A binder at this site on an SDR family NAD(P)-dependent oxidoreductase from Alphaproteobacteria had to satisfy the backbone hydrogen bonds of an open strand edge, cover the hydrophobic side chains on either side, and accommodate a charged rim. All structures described here were modeled, so every binding effect should be read as a prediction, not a measurement.

Target sequence: MKDFSGKIAVVTGGGSGIGRALVQALTSEGCSVAMCDIREADMLETVRIAEKTAVQGVKITTFVADVAQEKETLAFRDHTGEQHETDHVHLLFNNAGIGGGGSMINTP

Starting minibinder, 86 residues: MSEAIVVNIIKDKKEIDLEEAKKFVKIAPLLAKLKGKSKGVRNIFVIAKNGKFRIVEIKEDGEVIYGGYISLEELLEFLKELLAKN

Co-folded model of the target and the binder:
Amino acid sequence: MKDFSGKIAVVTGGGSGIGRALVQALTSEGCSVAMCDIREADMLETVRIAEKTAVQGVKITTFVADVAQEKETLAFRDHTGEQHETDHVHLLFNNAGIGGGGSMINTP
Amino acid sequence: MSEAIVVNIIKDKKEIDLEEAKKFVKIAPLLAKLKGKSKGVRNIFVIAKNGKFRIVEIKEDGEVIYGGYISLEELLEFLKELLAKN
């Protein structure tokens, strides 16, 4: 395929670093994105950046969640399904930091 | 319906730790099952270092094969190829 038109991606940790770059790059290629992060302001900055290059019609959503917490992860899942009007996603970027510069979202 | 492709991003490491990799796959089913439906997931591991990415294949016997370092754009091209075959 030539781009991500009609695809939906989930990005954990979308408020900074690699997650922010992913959101921008995916939406610039026609992919809708549901992101989560622990800080809303960081995600809103990612939205501001991504909107400058997003293909018309893509949807970018945010959800405050610590994905190390199962209940918050399930709430994020349910919010994503509702906001993007979908019963599945095509891509999931599990963007947890280990050892170098971030937290490991799926471990204590 | 196709499987969701899960890209597990491991930061600033030379090599993957297999026990840590197992922890990453725990979250994927939870996020991929929107509205209680499930098609399963395909896990891909990627090492991110110095703005580049390395695709990591973990064989059934535990052998680990490391790809070369690629750009984010090249990683996305790879994922488009996978989605097209899915």
């Amino acid at each position: 395929m030539k781009d991500f038109s009609g695809k939906i991606a989930v990005v954990t940790g979308g408020g900074s670093g690699i997650g922010r770059a992913l959101v921008q790059a995916l939406t610039s290629e026609g992919c809708s994105v549901a992101m989560c992060d622990i800080r809303e302001a960081d995600m809103l900055e990612t939205v501001r950046i991504a909107e400058k290059t997003a293909v018309q019609g893509v949807k970018i959503t945010t959800f405050v969640a610590d994905v190390a917490q199962e209940k918050e992860t399930l709430a994020f899942r349910d919010h994503t399904g509702e906001q993007h009007e979908t019963d599945h996603v095509h891509l999931l970027f599990n963007n947890a930091g280990i050892g170098g510069g971030g937290s490991m979202i799926n471990t204590p | 319906m196709s499987e969701a492709i899960v890209v597990n991003i491991i930061k600033d490491k030379k090599e993957i730790d297999l026990e840590e990799a197992k922890k990453f796959v725990k979250i994927a089913p939870l996020l991929a099952k929107l509205k209680g439906k499930s098609k399963g997931v395909r896990n891909i591991f990627v090492i991110a270092k110095n703005g580049k990415f390395r695709i990591v294949e973990i064989k059934e016997d535990g052998e680990v094969i490391y790809g070369g370092y690629i750009s984010l754009e090249e990683l996305l091209e790879f994922l488009k190829e996978l989605l097209a075959k899915n």

The binder's first strand paired with target residues His90 to Asn94, flanked by the binder's two helices. Each mutant was built on and compared with the best design so far, called the reference.

## Mutant 1

With Asp12Tyr + Lys13Tyr + Leu34Lys, affinity for the target was predicted to decrease. In a binder loop, Leu34 had nestled among target Arg77, Thr80 and Thr86 to Val89, whereas lysine reached only Asp87. Binder Tyr12 gained contacts with target Gly99 and Gly100, and Tyr13 found no steady partner. The cost could not be assigned to one replacement.

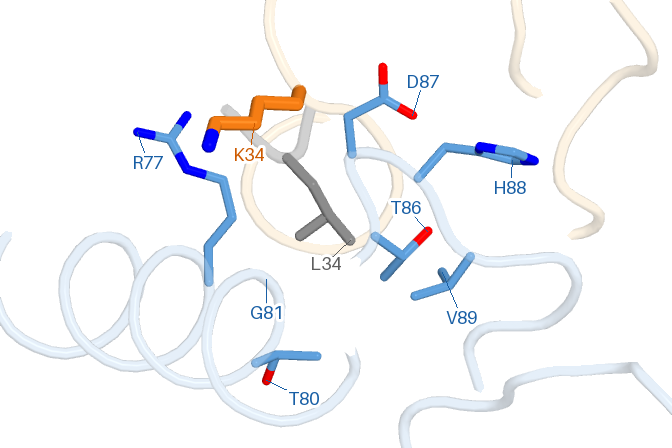
Leu34Lys near target Arg77 and Asp87, with the old side chain gray, the new one orange and target residues blue. The close-ups each come from a single predicted structure, whose polar contacts are dashed; the text goes by what most predictions agree on, which may be fewer bonds.

## Mutant 2

Introducing Lys11Thr + Leu31Phe + Leu83Phe lowered predicted affinity. On the binder's first strand, the shorter Thr11 lost the hydrogen bond to target Asn95. In the helices, Phe31 exchanged target Leu92 for Val10 and Arg77, and Phe83 lost target Phe4. Rigid rings may have fitted these spaces less well than leucine.

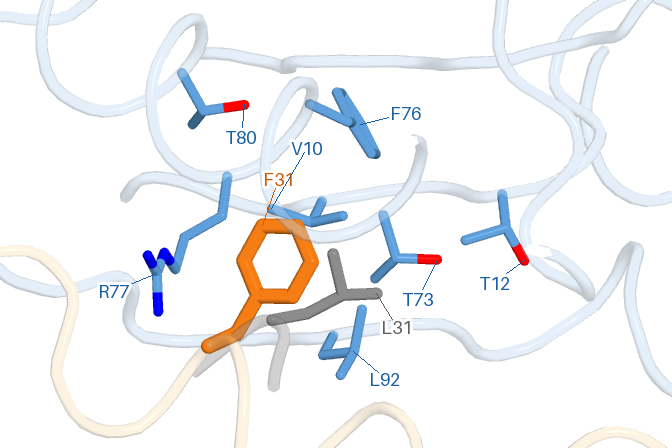
Leu31Phe among target Val10, Thr73, Phe76, Arg77 and Leu92.

## Mutant 3

For Asn8Ser + Lys13Tyr + Phe53Tyr, the modeled binding outlook was negative. Binder Ser8 lost asparagine's hydrogen bond to target Asn94. On the binder's third strand, Phe53 had rested against target Ile18, which the more polar tyrosine only grazed. Either loss may have outweighed Tyr13's new contact with target Thr107.

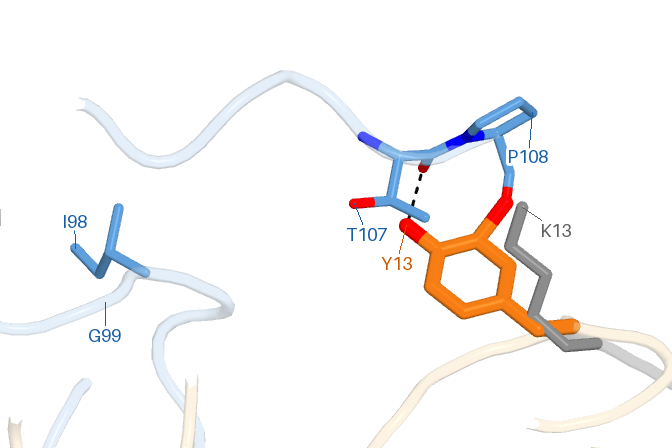
Lys13Tyr near target Thr107 and Pro108.

## Mutant 4

With Ile5Val + Lys35Arg + Lys80Met, affinity was expected to fall. Binder Val5 preserved the strand pairing, and Arg35 hydrogen-bonded to the backbone of target Gly81 but left Thr86. In the second helix, uncharged Met80 still lay against the target's N-terminus but lost the salt bridge to target Glu29 and the hydrogen bond to Lys2.

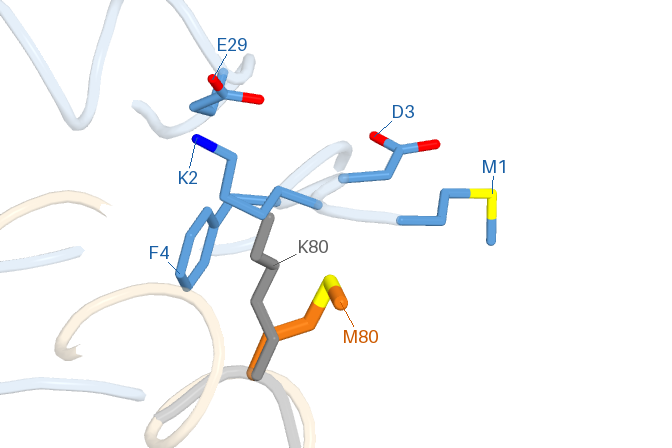
Lys80Met beside target Met1 to Phe4 and Glu29.

## Mutant 5

Introducing Asn8Lys + Leu30Thr + Leu34Asn kept predicted affinity about level. Binder Lys8 retained the hydrogen bond to target Asn94 and added packing there. Thr30 largely withdrew from target Glu70, Thr73 and Leu74, and Asn34 held no steady contact. Either the two leucines' packing was dispensable or Lys8 compensated.

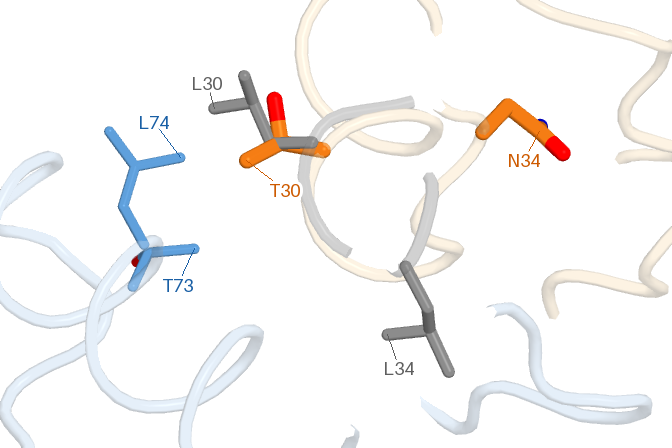
Leu34Asn + Leu30Thr with target Thr73 and Leu74, the old binder overlaid on the new pose.

## Mutant 6

For Lys23Arg + Phe24Lys + Gly68Asp, the computed outlook was neutral. In the binder's first helix, Phe24 had leaned on target Asn94 and Ile98. Lysine gave up Ile98 but hydrogen-bonded to the target backbone at Asn94 and Ala96, possibly an even trade. Binder Arg23 and Asp68 made little or no contact.

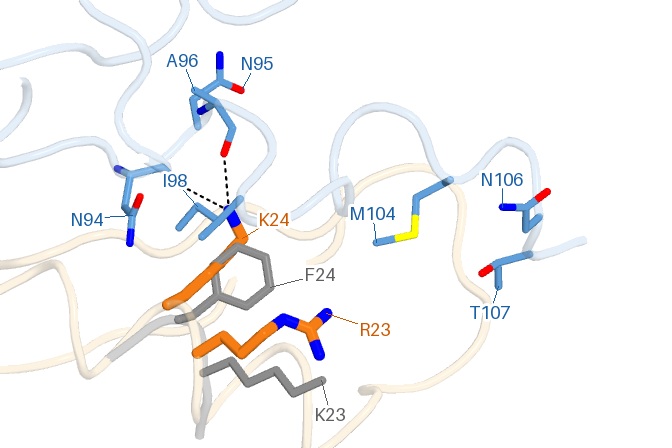
Phe24Lys + Lys23Arg near target Asn94, Ala96 and Ile98.

## Mutant 7

With Val7Ile + Leu34Phe + Lys80Leu, affinity was predicted to stay put. Binder Ile7 kept the strand pairing and also reached target Leu91, while Phe34 retained most of leucine's partners. Leu80 lost the salt bridge to target Glu29, suggesting that this charge pair was not essential.

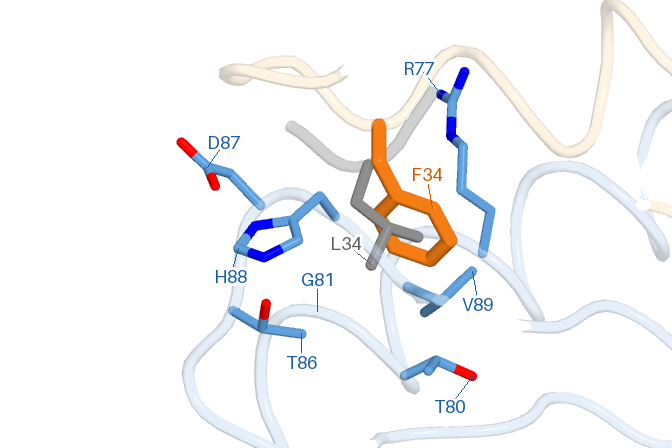
Leu34Phe among target Arg77, Thr80 and Asp87 to Val89.

## Mutant 8

Introducing Ala4Ile + Glu20Gln + Ala28Gly left modeled affinity much the same. All three binder positions had made only glancing contact. The larger Ile4 now lay against target Val89, while Gln20 and Gly28 remained peripheral.

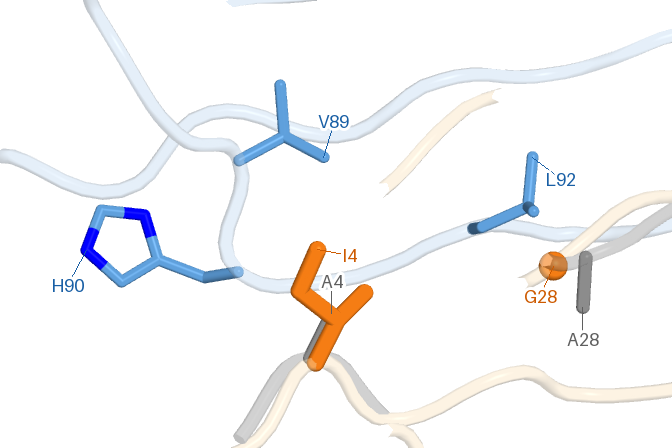
Ala4Ile + Ala28Gly near target Val89, His90 and Leu92.

## Mutant 9

For Leu34Phe + Ala48Pro + Phe53Glu, the predicted outlook was strongly negative. Target Ile18 lost its packing with binder positions 53 and 11. Glutamate is a poor cover for a hydrophobic side chain, and proline, lacking a backbone NH, may have disturbed the binder's second strand. Phe34, tolerated in mutant 7, seemed a less likely cause.

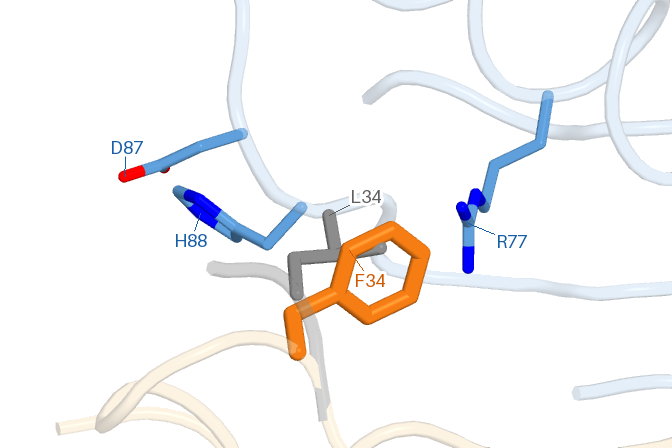
Leu34Phe with target Arg77, Asp87 and His88, the old binder overlaid on the new pose.

## Mutant 10

With Lys23Ala + Ile27Val + Lys33Glu, affinity was expected to hold, leaving the starting design as the reference. Binder Ala23 gained target Ile98, while the shorter Val27 lost target Val67. The salt bridge from binder Lys37 to target Asp87 also disappeared, without evident net cost.

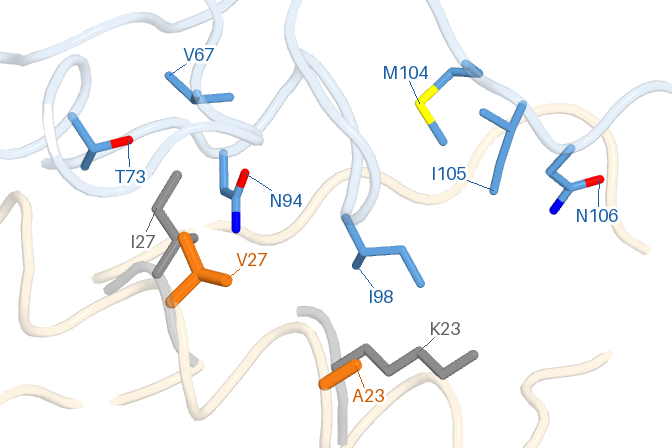
Ile27Val + Lys23Ala near target Val67, Asn94 and Ile98.

## Mutant 11

Introducing Phe24Tyr + Ala32Thr + Lys33Asn raised predicted affinity, and this mutant became the reference. Binder Tyr24 kept target Ile98 but left Asn94. Thr32, larger than alanine, settled against target Leu92, and the backbone of loop residue Asn33 hydrogen-bonded to target Arg77. A closer fit around the end of the first helix may have helped, though no replacement was tested alone.

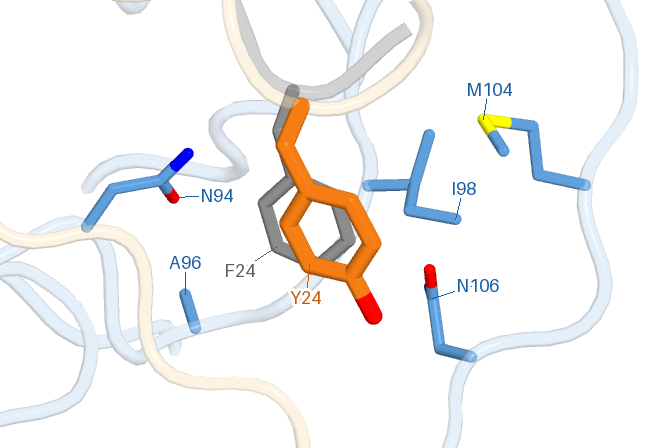
Phe24Tyr near target Asn94, Ala96 and Ile98.

## Mutant 12

For Glu3Asp + Leu31Val + Lys37Glu, the computed outlook was negative. The smaller binder Val31 kept target Leu92 and gained Val10, but lost Thr73, Phe76 and Arg77 on the target helix. Glu37 lost lysine's salt bridge to target Asp87, whose like charge may have repelled it. Binder Asp3 had no steady partner.

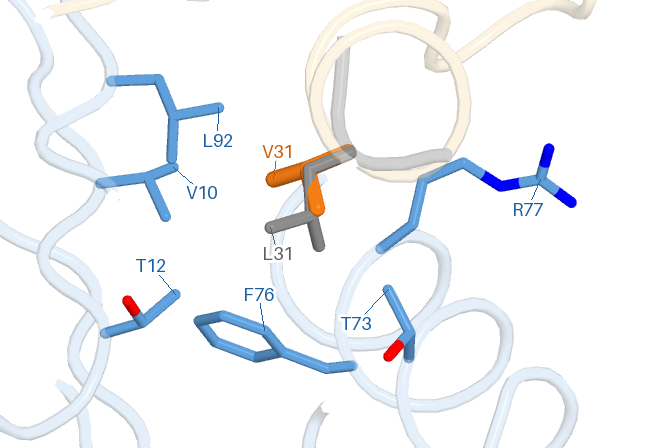
Leu31Val among target Val10, Thr73, Phe76 and Leu92.

## Mutant 13

With Met1Phe + Leu30Glu + Leu34Ile, affinity was predicted to remain about the same. Binder Glu30 kept target Leu74 but sat near the like-charged Glu70. Ile34 traded target Arg77 and Val89 for Gly81 and His88, and Phe1 merely brushed that histidine. Binder position 30 again appeared tolerant of a polar residue.

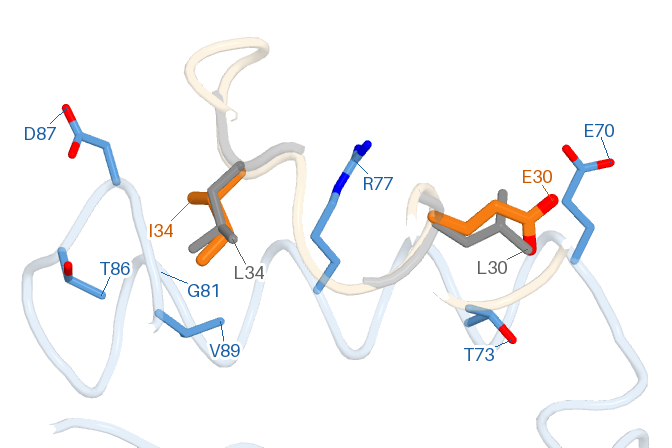
Leu34Ile + Leu30Glu near target Glu70, Gly81 and Asp87.

## Mutant 14

Introducing Met1His + Leu34Ile + Lys39Gln increased modeled affinity, and all three were carried into the reference. Lys39 had only skimmed the target loop, whereas glutamine lay against target His88 and hydrogen-bonded to the Val89 backbone. Ile34 touched target Arg77, Asp87 and His88; binder His1 had no steady contact. Since Ile34 also featured in the neutral mutant 13, Gln39 was a plausible but unproven contributor.

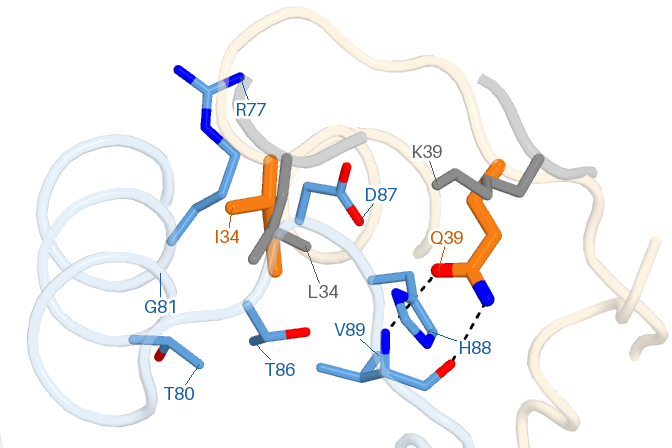
Leu34Ile + Lys39Gln beside target Arg77 and Asp87 to Val89.

## Mutant 15

For Leu31Lys + Ile34Val + Leu79Tyr, the predicted outlook was sharply negative. Binder Lys31 hydrogen-bonded to target Asn94 but left Phe76, bringing a charge into largely nonpolar surroundings. In the second helix, Tyr79 kept target Phe93 but lost Leu91, and in the loop Val34 swapped target Arg77 for Gly81. Polar groups on both hydrophobic flanks probably hurt.

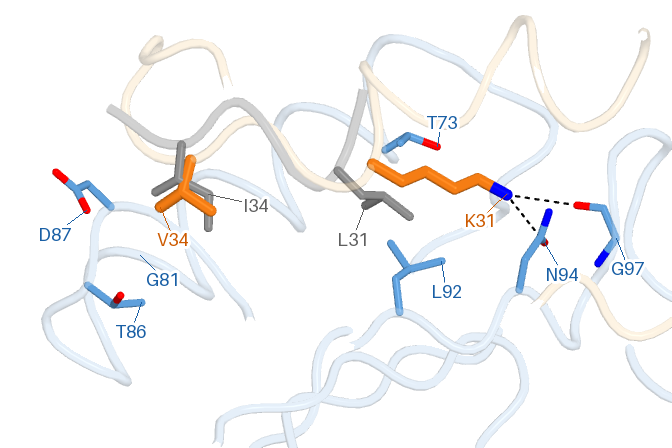
Ile34Val + Leu31Lys near target Thr73, Asp87, Leu92 and Asn94.

## Mutant 16

With Ile9Trp + Ile34Val + Leu79Ala, affinity was expected to drop. On the pairing strand, bulky Trp9 added target Leu22 and Phe93 to its partners, but binder Lys11 lost target Ile18. Ala79 no longer covered target Leu91 and Phe93, and Val34 retained only target Asp87. The extra aromatic contact apparently did not offset these losses.

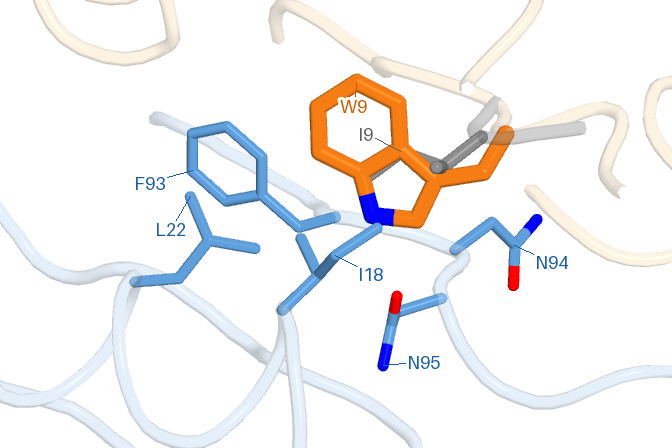
Ile9Trp among target Ile18, Leu22, Phe93 and Asn95.

## Mutant 17

Introducing Asn33Lys + Ile34Pro + Gln39Glu reduced computed affinity. Binder position 33 lost its backbone hydrogen bond to target Arg77, perhaps because Pro34, though still in contact, constrained the loop. Glu39 let go of target His88 and Val89, possibly repelled by nearby Asp87.

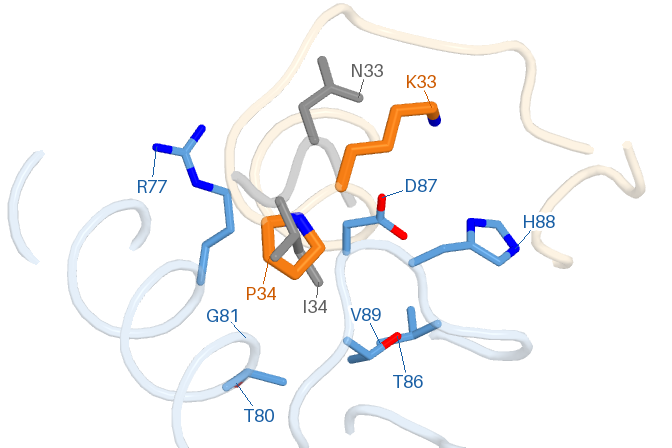
Ile34Pro + Asn33Lys near target Arg77, Gly81, Asp87 and His88.

## Mutant 18

For Lys23Arg + Tyr24Lys + Asn33Lys, the modeled outlook was neutral, and the reference stood. Binder Lys24 traded packing on target Gly97 and Ile98 for hydrogen bonds to the Asn94 and Ala96 backbone, while Arg23 loosened from target Ile98. Lys33 kept the backbone hydrogen bond to target Arg77, which therefore did not require asparagine.

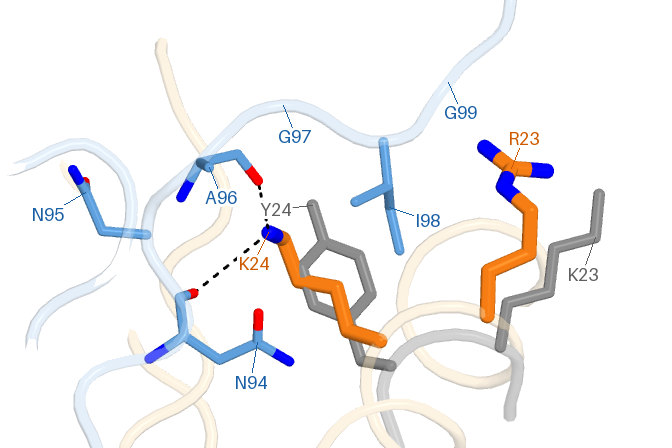
Tyr24Lys + Lys23Arg beside target Asn94 to Gly99.

## What the predictions favored

The best design was mutant 14, carrying Met1His + Phe24Tyr + Ala32Thr + Lys33Asn + Leu34Ile + Lys39Gln. Its predicted binding was far better than the starting design's, and its interface was modeled with confidence.

Final sequence: HSEAIVVNIIKDKKEIDLEEAKKYVKIAPLLTNIKGKSQGVRNIFVIAKNGKFRIVEIKEDGEVIYGGYISLEELLEFLKELLAKN

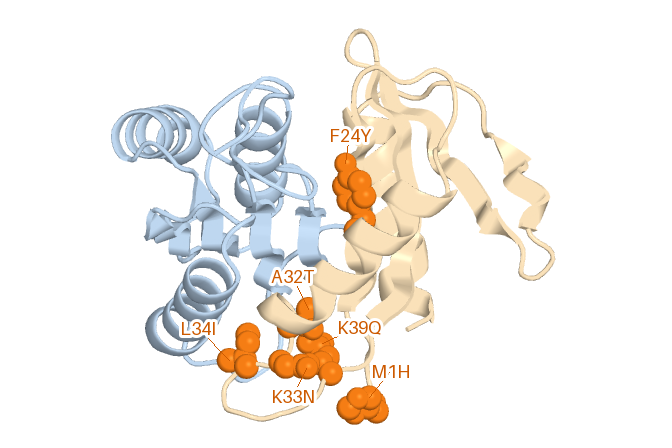
The final complex, with the target pale blue, the binder pale orange and side chains that differ from the start as orange spheres.

The predictions favored a binder strand pairing with target His90, Leu92 and Asn94 through branched aliphatic residues at positions 5, 7 and 9. Beside these, side chains at 8 and 11 were long enough to hydrogen-bond to target Asn94 and Asn95.

On the flanks, they favored hydrophobic cover: binder Leu31 against target Phe76 and Leu92, Phe53 against target Ile18, and Leu79 against target Leu91 and Phe93, with binder Leu72, Leu76 and Leu83 extending the patch. Every mutant altering 31, 53 or 79 was predicted to bind worse, although each carried other replacements too. At the rim, the favored combination included Tyr24, Thr32, Asn33, Ile34 and a neutral hydrogen-bonding side chain at 39, while binder positions 23, 24, 30 and 33 accepted varied chemistry.

The predictions argued against charge, added polarity or a change of size at binder positions 31, 53 and 79. More tentatively, they disfavored proline at 34 or 48 and acidic residues at 37 or 39, near target Asp87.